# Editing a minibinder against the HicA toxin

The target is HicA from Chitinophagaceae, the toxin of a toxin-antitoxin pair.

Target sequence, possibly a single domain: MAALQAQKTMRNLLSKGFVKAGGDHQYLEFWHNGKYVLQTFCSHNDQDINDYLIAKMKKQCHLGKDDFLDLANCPLSEEGYVKKLVDKGTLTSKDLLAATNIN

Starting binder, 91 residues: DNFWFKLMDKVYDASQKEFEKMAPNIIKLLDKQYEKFLKAVKRSKDEEKVREEFRTNLLRLEEMVEQVEDDYPSEASKKVLDKIRELKRKN

Backbone model:
């Protein structure tokens, strides 16, 4: 069973660089180097995130299910997520170097 | 108070039938927003910022309508997505 608690998932995503945006609803946006990358949708009601919603959110985050669960739960860091996005082509390898603050 | 987030909120809350009724107007509003965008580019001291803001809003709406299409595939959602993607290519 892959259910996720909505409040814990929200807190974990916010800790990994997602930001809340939107009007009446809470949209979680991922920005990188000042540019919008993607968003995923938060439930209005603090409901548990079931398998149906997991399928939607993983696609919105450009991840497979296991990587999304690692993002939502803990093991996948913000830096690890950026690397996944580079591997998928959502970001470039230049974006990865900028994320590490190399001077 | 933002046009784009108010539209996203309405799409987020819409039933399938409500979205189907909204879709022709959404397409008209997107065309109007594109004309406003072109005027803003002409008036701007920082054209790249204006283009990036417009791109960001198109991406926000595209992702919302893609969720609508995933939930309830329809000609309405396809037409709205086609318009968004057309405007993305023009930007």
């Amino acid at each position: 069973m892959a259910a996720l608690q909505a409040q814990k998932t929200m807190r974990n995503l916010l800790s990994k660089g997602f930001v809340k945006a939107g009007g009446d609803h809470q949209y979680l946006e991922f920005w990188h180097n000042g540019k919008y990358v993607l968003q995923t949708f938060c439930s209005h009601n603090d409901q548990d995130i079931n398998d149906y919603l997991i399928a939607k959110m993983k696609k919105q985050c450009h991840l497979g299910k296991d990587d999304f669960l690692d993002l939502a739960n803990c093991p996948l860091s913000e830096e690890g997520y950026v690397k996944k996005l580079v591997d998928k082509g959502t970001l470039t390898s230049k974006d990865l170097l900028a994320a590490t603050n190399i001077n | 108070d933002n046009f784009w987030f108010k539209l996203m909120d309405k799409v987020y809350d819409a039933s399938q039938k409500e979205f189907e009724k909204m879709a022709p107007n959404i397409i008209k509003l997107l065309d109007k927003q594109y004309e406003k965008f072109l005027k803003a580019v002409k008036r701007s001291k920082d054209e790249e910022k204006v283009r990036e803001e417009f791109r960001t809003n198109l991406l926000r709406l595209e992702e919302m309508v893609e969720q609508v299409e995933d939930d309830y595939p329809s000609e309405a959602s396809k037409k709205v997505l086609d318009k968004i993607r057309e405007l993305k290519r023009k930007n």

The target's site spans strands bearing Tyr27, Glu29, Trp31, Tyr36, Gln39 and Phe41, a loop with Asp24 and His25, and a helix with Lys56 and Gln60. The binder faces it with its first and third helices.

Every structure and outcome here is computed rather than measured. Each candidate is made from, and compared with, the template, meaning the best design so far. Edited residues are always the binder's.

1. Suppose someone puts alanine in place of Thr56 and glutamine in place of Glu63. Would that be an upgrade for binding? Yes, a predicted upgrade, and this becomes the template. On the third helix, Ala56 keeps the target's Tyr36 but loses Trp31. Gln63 retains the glutamate's contacts and adds a hydrogen bond to the target's Gln60 backbone, plausibly because an amide can donate as well as accept. Either edit could be responsible.

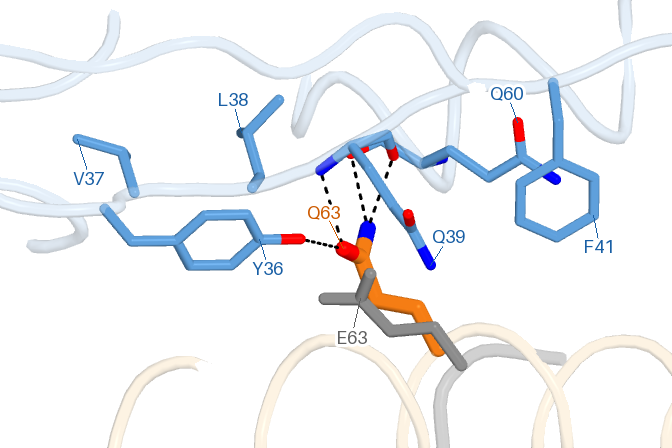
Glutamine in place of Glu63 near target Tyr36, Gln39 and Gln60, with the old side chain gray, the new one orange and target residues blue. The close-ups each come from a single predicted structure, whose polar contacts are dashed; the text follows the consensus of the predictions, so the two can differ.

2. Does leucine in place of Met64, with asparagine in place of Asp70, do anything to binding at all? Yes, it is predicted to weaken it greatly. Met64 lies against the target's Tyr27 and Phe41, while Asp70 pairs with its Lys56. The candidate cannot be placed reliably, so blaming altered shape or lost charge is guesswork.

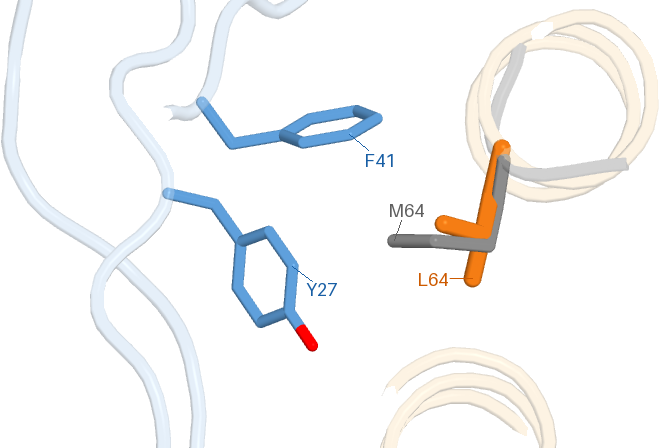
Leucine in place of Met64, overlaid on the template's pose, beside target Tyr27 and Phe41.

3. Do serine in place of Asp9 and isoleucine in place of Asp71 improve recognition of the target? No, predicted recognition worsens sharply, and no convincing complex forms. Asp9 hydrogen-bonds to the target's Tyr27 and Asp24 backbone, and Asp71 engages its Tyr52 and Lys56. Serine may be too short, and isoleucine's side chain cannot make polar bonds.

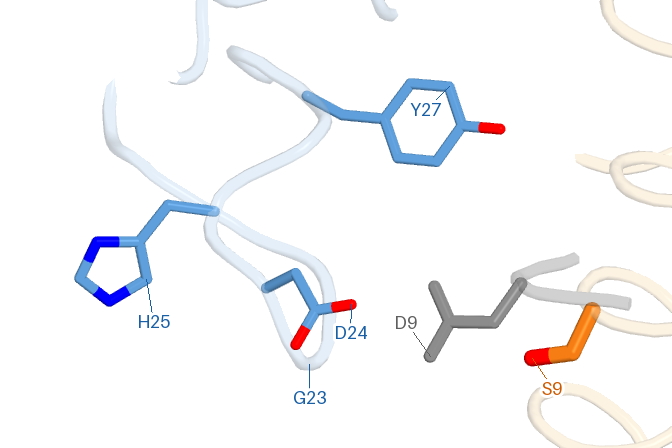
Serine in place of Asp9, near target Asp24, His25 and Tyr27.

4. Does a candidate with asparagine in place of Asp9 and glutamine in place of Glu52 bind better or worse than the template? Much worse, by prediction, with no dependable placement. Asp9 sits near the target's negative Asp24, and Glu52 against its Lys35. Any relief from repulsion is apparently outweighed by losing one or both acids.

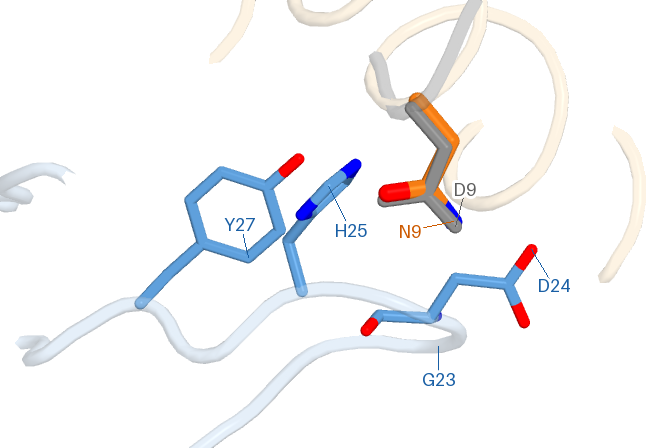
Asparagine in place of Asp9, overlaid on the template's pose, near target Asp24, His25 and Tyr27.

5. Would tyrosine in place of Phe5 and leucine in place of Met8 be an upgrade? Yes, a computed upgrade, and both first-helix edits carry forward. Tyr5 still covers the target's Ala21, Gly22 and Tyr27, and its hydroxyl adds a hydrogen bond to Glu29, a plausible source of the gain. Leu8 takes over methionine's contact with target Tyr27.

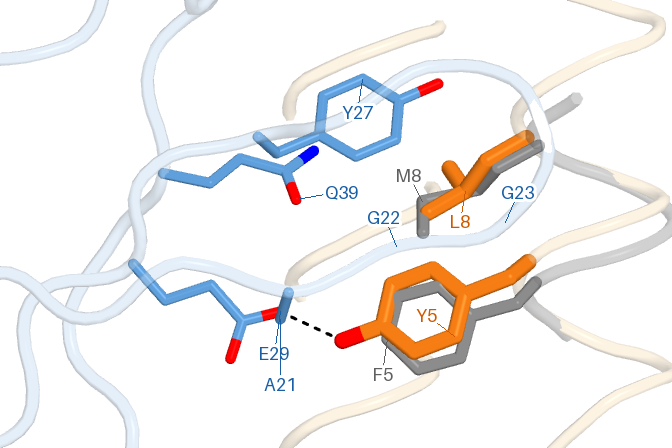
Tyrosine in place of Phe5 and leucine in place of Met8, near target Ala21, Tyr27 and Glu29.

6. Do glutamine in place of Tyr12 and phenylalanine in place of Leu59 affect binding at all? Yes, they weaken predicted binding. Gln12 gains a hydrogen bond to the target's Tyr27, but both it and binder Met64 lose touch with target Phe41. Position 59 meets target Tyr36 either way, so the lost packing seems the likelier cause.

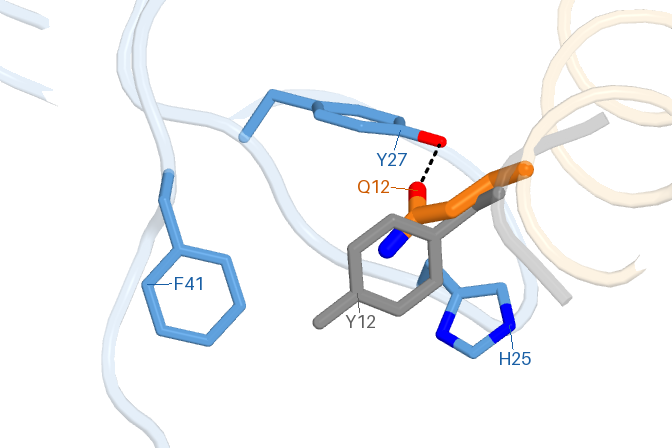
Glutamine in place of Tyr12, near target His25, Tyr27 and Phe41.

7. Do glutamine in place of Tyr5 and leucine in place of Arg55 confer improved recognition? No, modelled recognition is far poorer. Without the ring, position 5 leaves the target's Ala21, Tyr27 and Glu29, touching just Gly22 and Gly23. Leu55 also gives up arginine's hydrogen bond to the target's Tyr36 backbone.

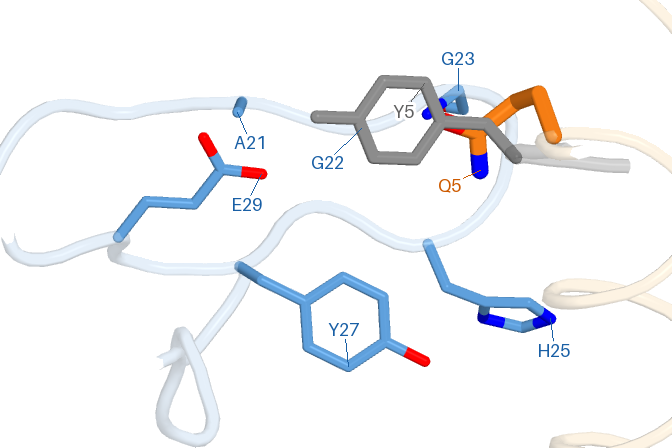
Glutamine in place of Tyr5, near target Gly22, Gly23, Tyr27 and Glu29.

8. Say you might order a candidate with isoleucine in place of Glu52 and glutamate in place of Gln67. Does it bind better or worse? Better, as computed, and it becomes the template. Ile52 stays against the target's Lys35 but loses a hydrogen bond to its Tyr36 backbone. Position 67 moves from target Lys56 to a hydrogen bond with Gln60, and binder Ala56 regains target Trp31. These gains may outweigh the losses.

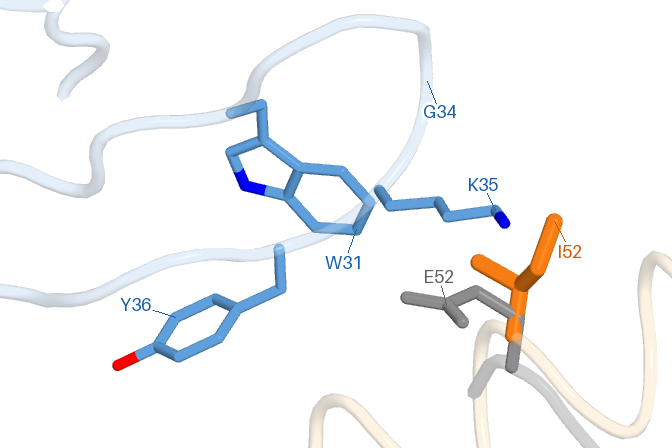
Isoleucine in place of Glu52, near target Trp31, Lys35 and Tyr36.

9. Suppose we try glutamine in place of Tyr12, glutamate in place of Ile52 and isoleucine in place of Arg60. Is that an upgrade? No, a steep predicted downgrade, leaving the binder's position uncertain. Arg60 forms a salt bridge with the target's Glu29, which isoleucine cannot replace. Tyr12's packing against target Phe41 and Ile52's against target Lys35 may suffer too.

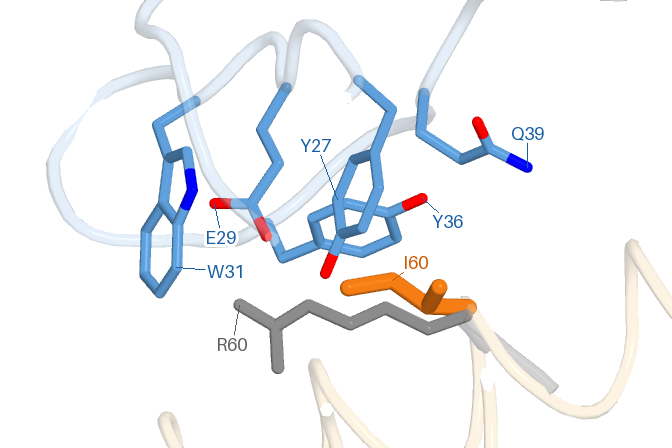
Isoleucine in place of Arg60, near target Glu29, Tyr36 and Gln39.

10. Does anything happen to binding with glutamate in place of Tyr5, leucine in place of Tyr12 and glutamate in place of Asp70? Yes, it is expected to weaken severely. Glu5 makes no lasting contact, perhaps repelled by the target's Glu29, tyrosine's former partner. Leu12 keeps target His25 but loses Phe41. Glu70 preserves a salt bridge to target Lys59, so suspicion falls on the missing rings.

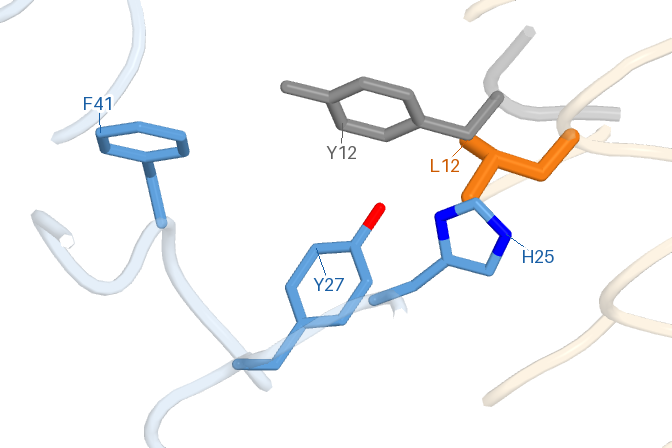
Leucine in place of Tyr12, near target His25, Tyr27 and Phe41.

11. Is recognition improved by leucine in place of Ile52 and asparagine in place of Arg60? No, predicted recognition falls steeply, and no trustworthy arrangement emerges. Leucine is a mild change beside the target's Lys35. The likelier problem is that short, neutral asparagine cannot reproduce arginine's salt bridge to target Glu29.

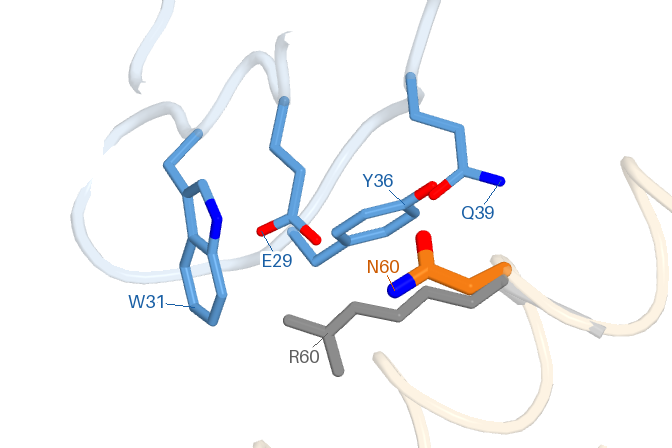
Asparagine in place of Arg60, overlaid on the template's pose, near target Glu29 and Tyr36.

12. With serine in place of Asp13 and arginine in place of Leu59, is binding better or worse? Far worse, the prediction says. Asp13 hydrogen-bonds to the target's His25, which serine only grazes. Arg59 still rests on target Tyr36, though binder Ile52 slips off target Lys35. The lost bond, the new charge or both could matter.

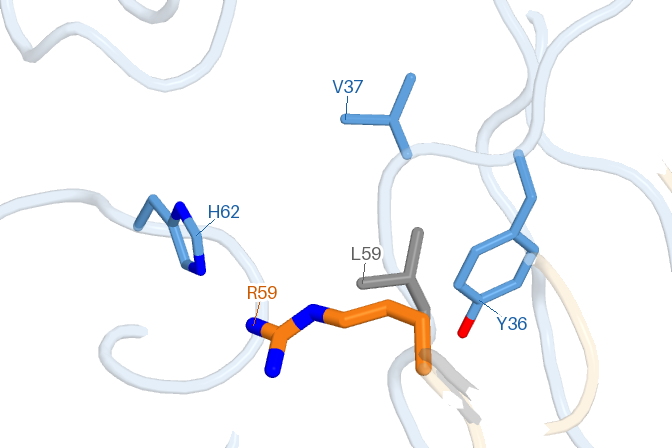
Arginine in place of Leu59, near target Tyr36, Val37 and His62.

13. Would arginine in place of Glu48, phenylalanine in place of Ala56 and alanine in place of Asp70 be an upgrade? No, a large modelled downgrade. Position 48 has little contact to lose. Phe56 touches the target's Lys35 as well as Trp31 and Tyr36, but its bulk may displace binder Ile52, which loses that lysine. Ala70 forfeits the salt bridge to target Lys59.

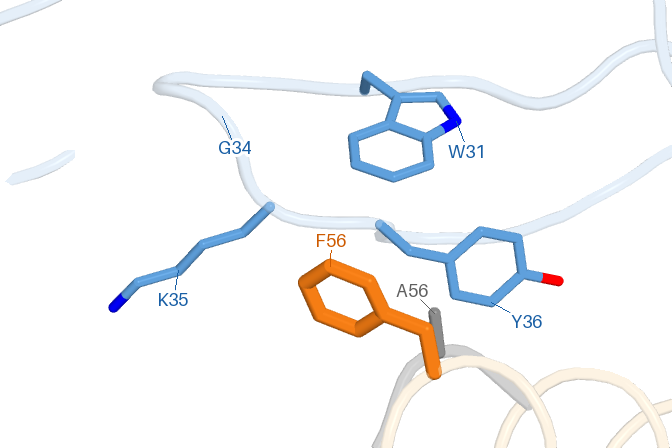
Phenylalanine in place of Ala56, near target Trp31, Lys35 and Tyr36.

14. Do lysine in place of Glu48, alanine in place of Met64 and leucine in place of Lys90 change binding at all? Yes, they strengthen predicted binding, and all join the template. Neither Lys48 nor Leu90 holds onto the target. Position 64 leaves target Tyr27, while the binder's Tyr5, Leu8 and Asp9 all regain it. Alanine may make room for the first helix, though no candidate isolates it.

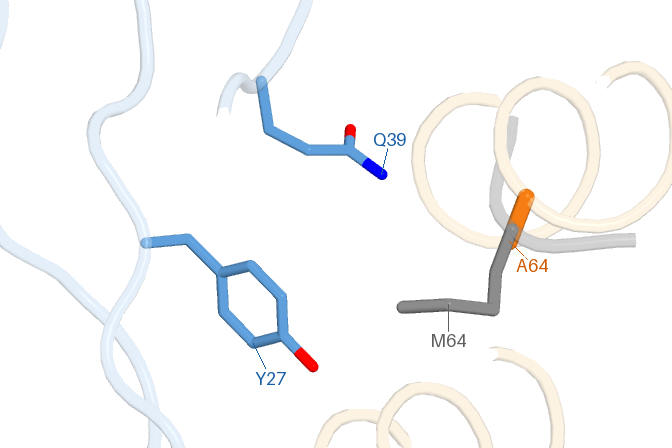
Alanine in place of Met64, near target Tyr27 and Gln39.

15. Do histidine in place of Glu69 and asparagine in place of Tyr72 improve recognition? No, computed recognition is essentially unaffected, and the template stays. These positions, late in the third helix and in the following loop, have no stable target contact before or after.

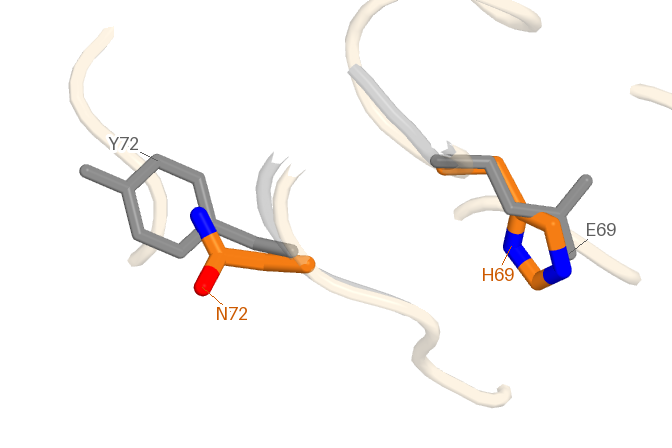
Histidine in place of Glu69 and asparagine in place of Tyr72, with no target residue near enough to draw.

16. If you order lysine in place of Glu47 and glutamine in place of Val68, should you expect better or worse binding? Neither, it is predicted to be about the same, so the template stands. Both third-helix positions remain outside the interface.

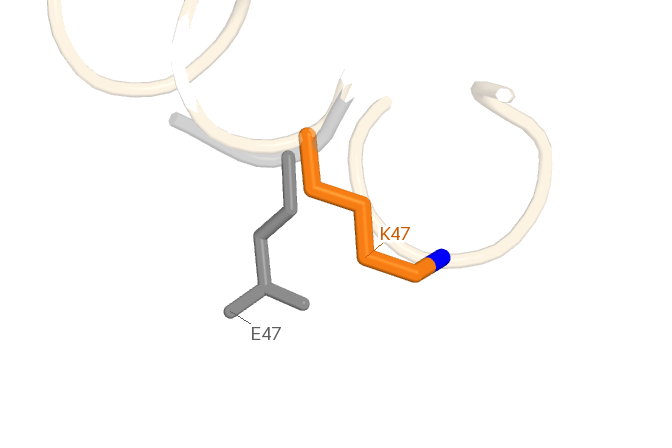
Lysine in place of Glu47, with no target residue close enough to show.

17. Suppose someone puts methionine in place of Arg60 and serine in place of Gln63. Would that be an upgrade? No, a major predicted downgrade, with no reliable fit to the target. Methionine offers length but no charge for the target's Glu29, and serine may fall short of the target's Gln39 backbone, where Gln63 hydrogen-bonds.

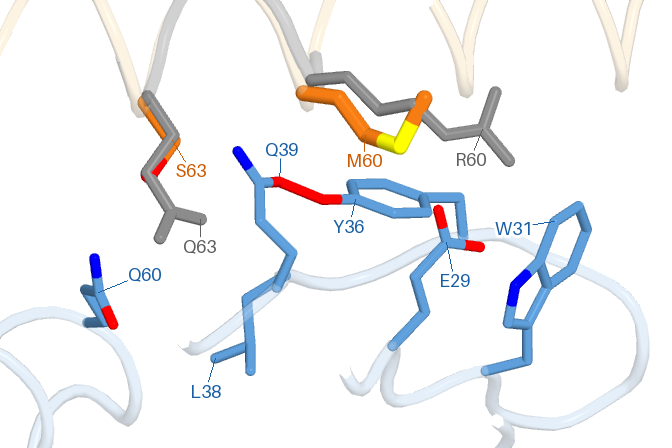
Methionine in place of Arg60 and serine in place of Gln63, overlaid on the template's pose, near target Glu29, Tyr36 and Gln39.

The best design is candidate 14, which also carries the edits of candidates 1, 5 and 8. It is predicted to bind far better than the start, with a confidently modelled interface.

Final sequence: DNFWYKLLDKVYDASQKEFEKMAPNIIKLLDKQYEKFLKAVKRSKDEKKVRIEFRANLLRLEQAVEEVEDDYPSEASKKVLDKIRELKRLN

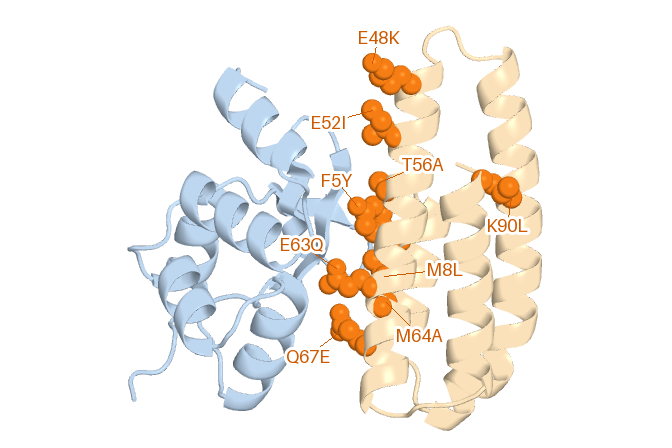
The final complex, with the target pale blue, the binder pale orange and side chains that differ from the start as orange spheres.

On the binder's first helix, the predictions favor tyrosine at 5 for the target's Tyr27 and Glu29, tyrosine at 12 for its Phe41, and leucine at 8 against its Tyr27. Aspartates at 9 and 13 supply hydrogen bonds around target His25.

On the third helix, they favor arginine at 60 for target Glu29, glutamine at 63 for the target's Gln39 backbone, glutamate at 67 for its Gln60, and acids at 70 and 71 near its lysines. Alanine at 56 and leucine at 59 suit target Tyr36, and position 64 can be small.

Because the edits come in groups, these preferences are inferences. The predictions argue most consistently against removing either tyrosine ring, neutralizing Asp9 or replacing Arg60 in the binder, since every candidate that does so fares worse.